# Editing a minibinder against a TusA family sulfurtransferase

The binder covers a mostly helical surface of its target, a sulfurtransferase TusA family protein. The patch includes a cysteine and proline in a loop, exposed aliphatic and aromatic side chains, and charges of both signs. The binder is an 80-residue miniprotein that meets it with its second and third helices and the loop between them.

Target sequence: MNKESETIPDKTIDCIGLFCPIPIFNTTEAINTIEIGEVLEVLTDDPASTHDIPRWAKRTGHKFLKFEDLGDNYRFLIERTK

Starting binder sequence: GSSITDEEVRRVIERVGERIGDRELAREVLEHFRRNPGLRLELLEEFLAYYIDYFEERGDDSDLVRELRRMYERVKRARQ

All structures and outcomes here come from computational prediction, not from measurement. Each variant makes one edit to the current lead, the best design so far, beginning with the starting binder.

## 1. Glutamate 46 to asparagine

Problem: Where is the glutamate 46 to asparagine variant predicted to land relative to the current lead?

Solution: Below it. On the binder's third helix, Glu46 lies against target Phe25, Thr28 and Trp56 and forms a salt bridge with Arg59. Asparagine instead touches target Ile24 and hydrogen-bonds to Thr28 and Arg59. A neutral amide probably cannot make up for the lost charge pairing and aromatic contacts. Glu46 stays.

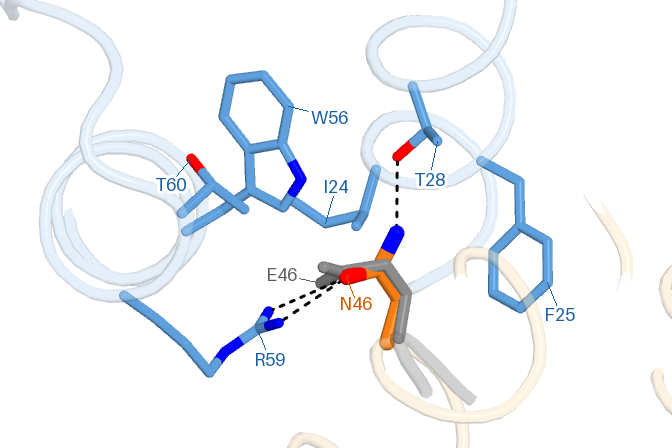
Glutamate 46 to asparagine near target Ile24, Phe25, Thr28, Trp56 and Arg59, with the old side chain gray, the new one orange and target residues blue. The close-ups each come from a single predicted structure, whose polar contacts are dashed; the description keeps to bonds found in a majority of the models.

## 2. Tyrosine 50 to glutamine

Problem: Say what changing tyrosine 50 to glutamine does to the modelled interaction with the target.

Solution: It loosens it greatly. Tyr50, on the third helix, rests on the target's loop residues Cys20 and Pro21. Glutamine keeps Cys20 and reaches Asp52 but leaves Pro21, while binder Leu25 and Glu28 come away from target Ile22. A polar amide seems a poor cover for this nonpolar loop, and the edit is dropped.

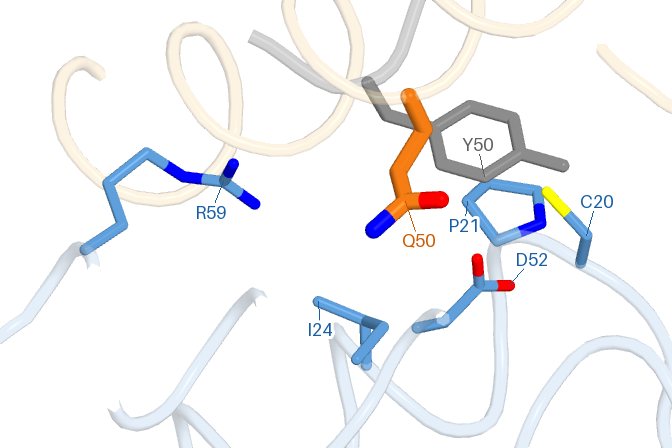
Tyrosine 50 to glutamine beside target Cys20, Pro21, Ile24 and Asp52.

## 3. Histidine 32 to arginine

Problem: Would the histidine 32 to arginine variant hurt the binder's predicted grip on the target?

Solution: No, it would improve it. His32, on the second helix, touches target Phe25 and hydrogen-bonds to Glu29. Arginine stays against Phe25, forms a salt bridge with Glu29 and adds a hydrogen bond to Asn26. Its long stem and positive tip appear well matched to an aromatic ring beside an acid. This variant becomes the current lead.

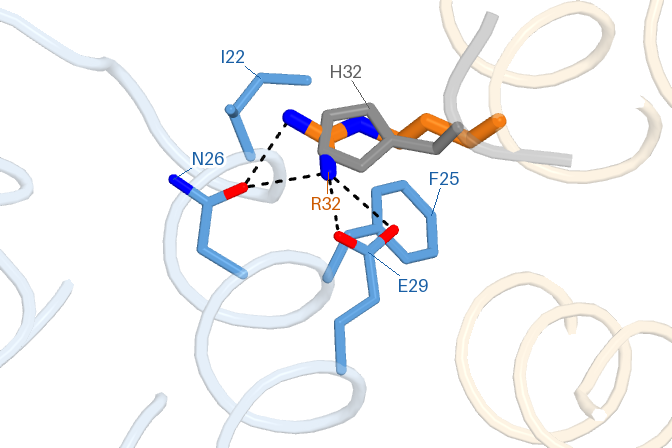
Histidine 32 to arginine with target Phe25, Asn26 and Glu29.

## 4. Leucine 39 to alanine

Problem: Determine whether predicted binding rises after changing leucine 39 to alanine.

Solution: No, it falls. From the binder's connecting loop, Leu39 leans on target Glu29 and Asn32. Alanine makes no lasting contact with the target, and binder Asn36 also packs less against Glu29. Even polar residues have carbon atoms to bury, and a methyl group is probably too short to cover them. Leu39 stays.

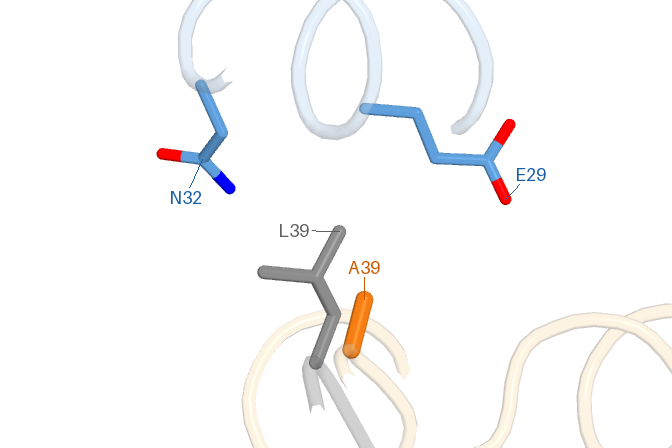
Leucine 39 to alanine opposite target Glu29 and Asn32.

## 5. Arginine 32 to serine

Problem: Where is the arginine 32 to serine variant expected to land against the current lead?

Solution: Far below it. Serine only grazes target Phe25 and loses arginine's hydrogen bond to Asn26 and salt bridge with Glu29. Binder Arg35 pairs with Glu29 instead, without rescuing the result. This suggests that position 32 supplies reach and packing as well as charge. Arg32 stays.

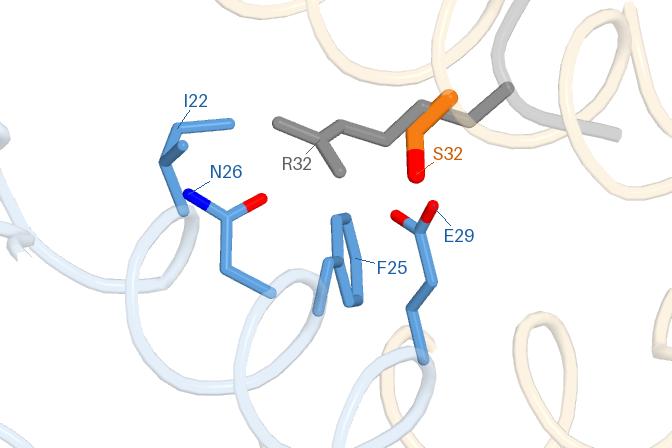
Arginine 32 to serine with target Phe25, Asn26 and Glu29.

## 6. Leucine 25 to valine

Problem: Say what changing leucine 25 to valine does to the predicted interaction.

Solution: Nothing notable; the interaction holds. Binder Leu25, on the second helix, touches target Pro21 and Ile22, whereas the shorter valine settles against neither. These contacts apparently contribute little, perhaps because binder Tyr50 and Tyr51 also cover Pro21. With no clear gain, the current lead keeps leucine.

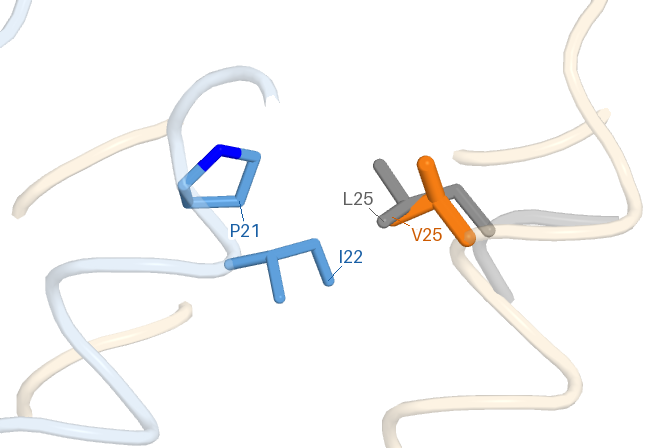
Leucine 25 to valine near target Pro21 and Ile22.

## 7. Asparagine 36 to histidine

Problem: Would the asparagine 36 to histidine variant hurt the binder's modelled grip?

Solution: No, binding should hold steady. Asn36, in the connecting loop, both touches target Glu29 and hydrogen-bonds to it. Histidine keeps the touch without the bond. That bond may be dispensable because binder Arg32 already gives the acid a charged partner. The edit is not carried forward.

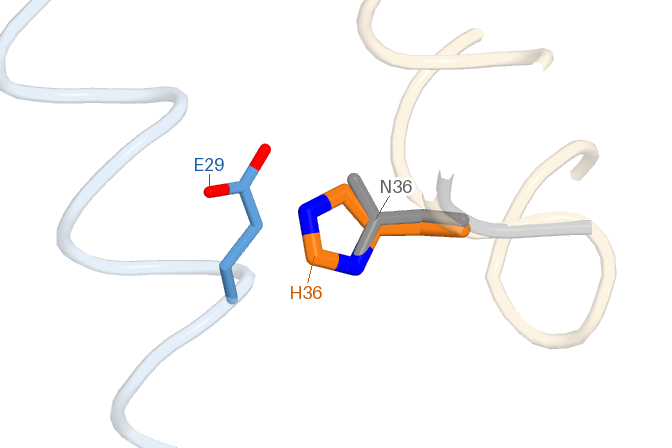
Asparagine 36 to histidine beside target Glu29.

## 8. Glutamate 46 to proline

Problem: Determine whether computed binding rises after changing glutamate 46 to proline.

Solution: No, it falls sharply. In the current lead, Glu46 lies against target Trp56 and pairs with Arg59. Proline touches only Ile24, and binder Glu42 loses contact with target Thr28. Besides removing the charge, proline lacks the backbone hydrogen a helix needs, so it may also strain the third helix. The edit is dropped.

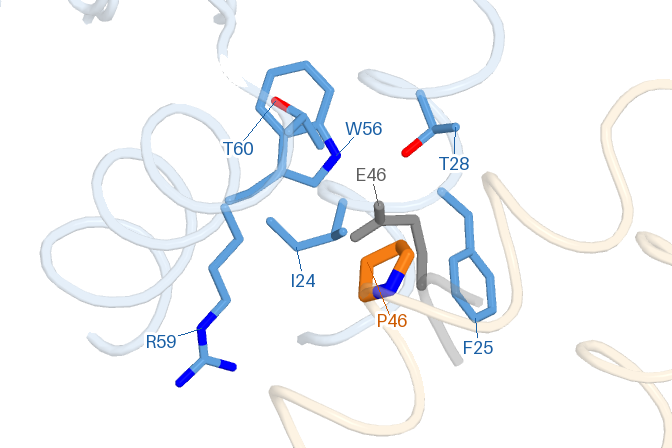
Glutamate 46 to proline among target Ile24, Thr28, Trp56 and Arg59.

## 9. Glutamate 46 to aspartate

Problem: Where does the prediction place the glutamate 46 to aspartate variant relative to the current lead?

Solution: Above it. Aspartate keeps the salt bridge with target Arg59, hydrogen-bonds to Thr28 and Trp56, and nestles against Ile24 and Phe25. Nearby, binder Glu45 now pairs with Arg59 and Tyr50 reaches target Ile24 and Asp52, although binder Glu42 loses its contacts.

The shorter acid seems to fit this site more closely. Since the similarly sized asparagine fared worse than glutamate, charge probably matters alongside length. This variant, with Arg32 and Asp46, becomes the current lead.

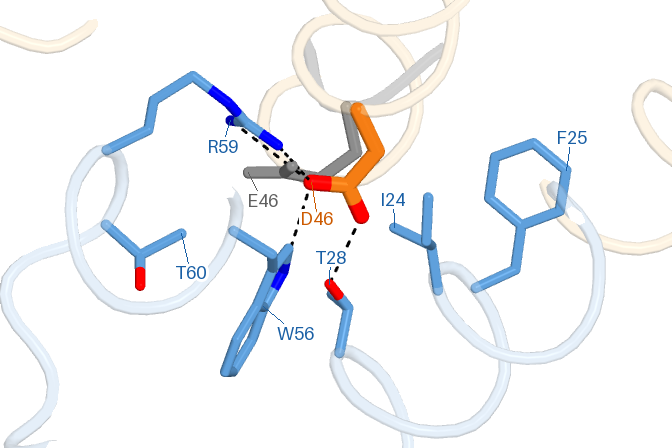
Glutamate 46 to aspartate among target Ile24, Phe25, Thr28, Trp56 and Arg59.

## 10. Leucine 39 to lysine

Problem: Say what changing leucine 39 to lysine does to the modelled interaction.

Solution: It loosens it greatly. Lysine still touches target Asn32 but loses leucine's contact with Glu29, and forms no salt bridge with that acid. As in the alanine variant, binder Asn36 packs less against Glu29. Both results suggest that this spot needs nonpolar bulk, and that a nearby acid does not guarantee a home for a positive charge. Leu39 stays.

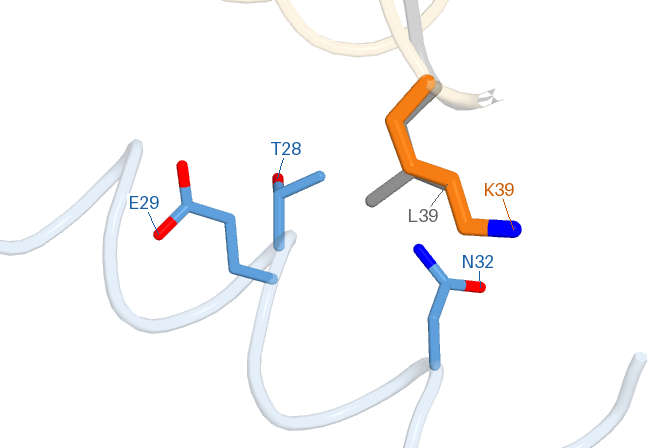
Leucine 39 to lysine near target Thr28, Glu29 and Asn32.

## 11. Tyrosine 51 to phenylalanine

Problem: Would the tyrosine 51 to phenylalanine variant hurt the predicted grip on the target?

Solution: No, binding should be about the same. At this third-helix position, either ring rests on target Pro21. Aromatic rings commonly stack well on proline, and the tyrosine hydroxyl appears to add little. The current lead keeps Tyr51.

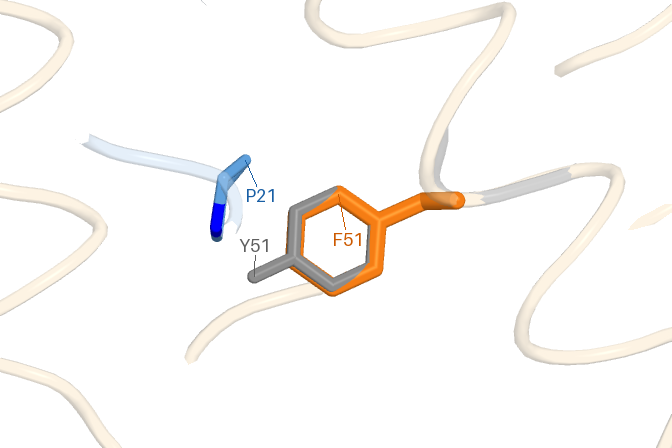
Tyrosine 51 to phenylalanine against target Pro21.

## 12. Tyrosine 50 to isoleucine

Problem: Determine whether predicted binding rises after changing tyrosine 50 to isoleucine.

Solution: No, it stays flat. Tyr50 now spans target Cys20, Pro21, Ile24 and Asp52, of which isoleucine retains Pro21 and Ile24. Binder Phe33 gains contact with target Phe25, while binder Glu45 loses its salt bridge with target Arg59 and Asp46 its hydrogen bond to Trp56. Unlike glutamine, isoleucine keeps a nonpolar surface on Pro21, which may explain why it is tolerated. Tyr50 stays.

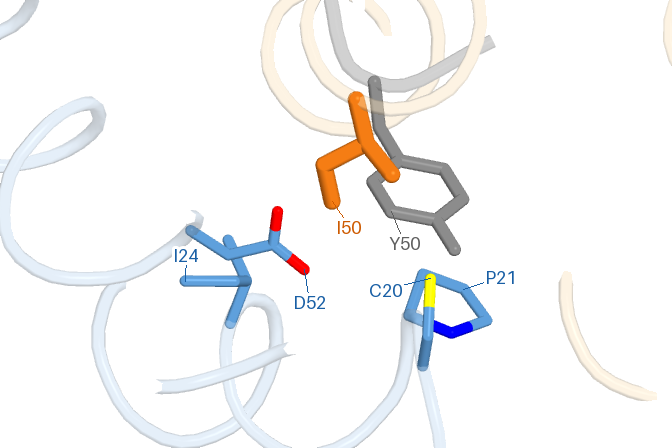
Tyrosine 50 to isoleucine with target Cys20, Pro21, Ile24 and Asp52.

## 13. Tyrosine 50 to methionine

Problem: Where is the tyrosine 50 to methionine variant predicted to land relative to the current lead?

Solution: On par. Methionine also holds target Pro21 and Ile24 while giving up Cys20 and Asp52. Its neighbours shift much as they do with isoleucine, and binder Tyr51 picks up Cys20. Aromatic, branched and flexible side chains all serve here, so hydrophobic character seems more important than exact shape. The current lead is unchanged.

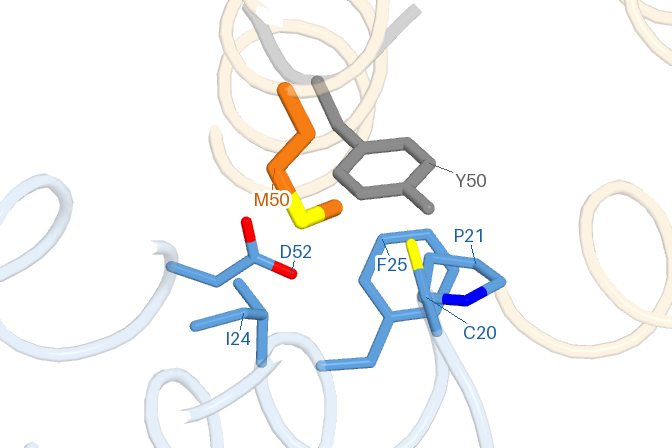
Tyrosine 50 to methionine with target Cys20, Pro21, Ile24 and Asp52.

## 14. Aspartate 53 to serine

Problem: Say what changing aspartate 53 to serine does to the computed interaction.

Solution: Very little; the interaction holds. Asp53, on the third helix, forms a salt bridge with target Arg55, which serine merely brushes. Elsewhere, binder Glu42 gains a hydrogen bond to target Asn32. That may offset the loss, or the charge pair may be worth little because water competes for both partners. Asp53 stays.

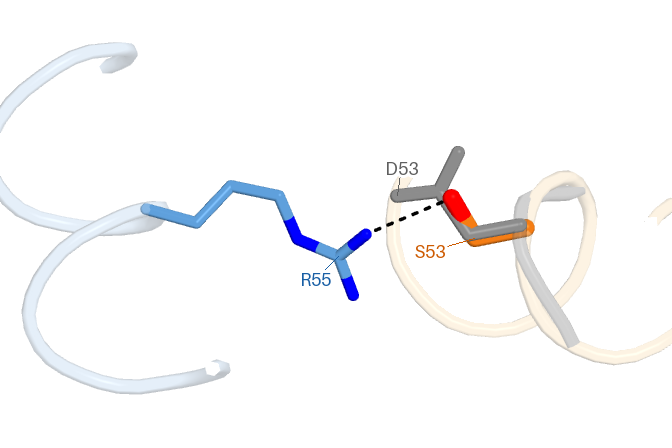
Aspartate 53 to serine beside target Arg55.

## 15. Alanine 49 to aspartate

Problem: Would the alanine 49 to aspartate variant hurt the binder's expected grip?

Solution: No, binding should hold steady. Ala49, on the third helix, touches target Arg59. Aspartate preserves that contact and forms salt bridges with Arg55 and Arg59, but binder Asp53 loses its own bridge to Arg55. The new acid seems mostly to share out arginines that already have partners. The edit is not carried forward.

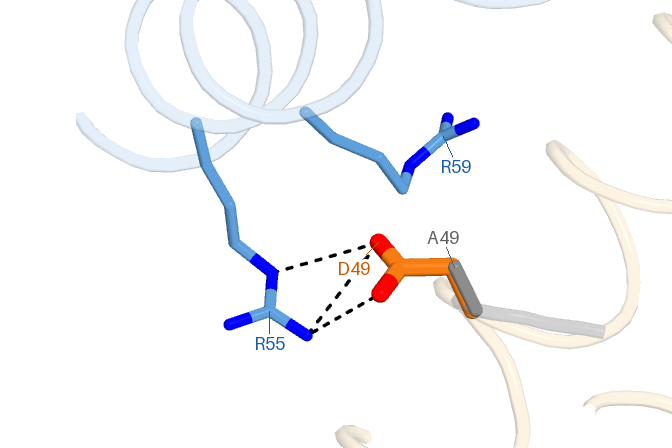
Alanine 49 to aspartate near target Arg55 and Arg59.

## 16. Glutamate 57 to proline

Problem: Determine whether modelled binding rises after changing glutamate 57 to proline.

Solution: No, it stays level. In the current lead, Glu57 only skims target His51 and Arg55, and proline makes no lasting contact. This position lies late in the third helix and at the edge of the interface, which probably explains why proline costs so much less here than at position 46. Glu57 stays.

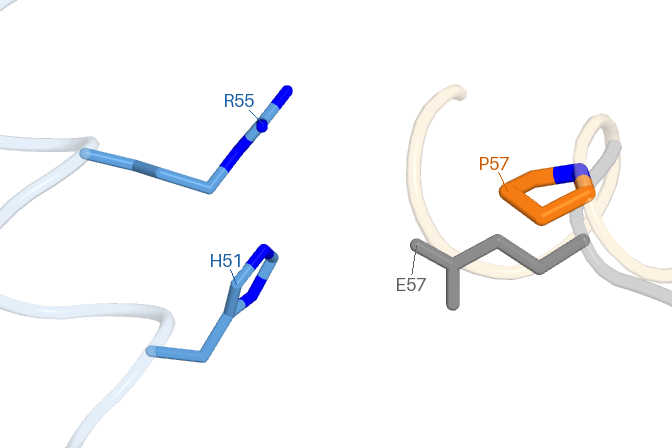
Glutamate 57 to proline near target His51 and Arg55.

## The resulting design

The best design overall carries two edits, histidine 32 to arginine and glutamate 46 to aspartate. It is predicted to bind far better than the starting binder, and its interface is modelled with confidence.

Final binder sequence: GSSITDEEVRRVIERVGERIGDRELAREVLERFRRNPGLRLELLEDFLAYYIDYFEERGDDSDLVRELRRMYERVKRARQ

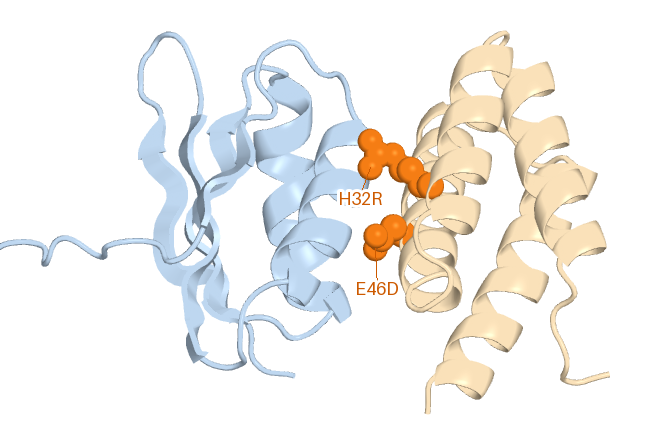
The final complex, with the target pale blue, the binder pale orange and the edited side chains Arg32 and Asp46 as orange spheres.

## What this target wants from a binder

The predictions point to binder positions 32, 39, 46 and 50 as carrying the interface. At 32 they favor arginine, long enough to lie on target Phe25 while bonding to Asn26 and Glu29. At 46 they favor aspartate, a short acid that engages target Thr28, Trp56 and Arg59 together. Position 39 does best with leucine against target Glu29 and Asn32, and position 50 with a sizeable hydrophobic side chain over target Pro21 and Ile24. Binder Val29, Leu43 and Phe47 also surround target Phe25, though no variant tests them.

The edits tried at binder positions 25, 36, 49, 51, 53 and 57 make little predicted difference, even when they add or remove a salt bridge. The predictions argue against serine at 32, alanine or lysine at 39, asparagine or proline at 46, and glutamine at 50.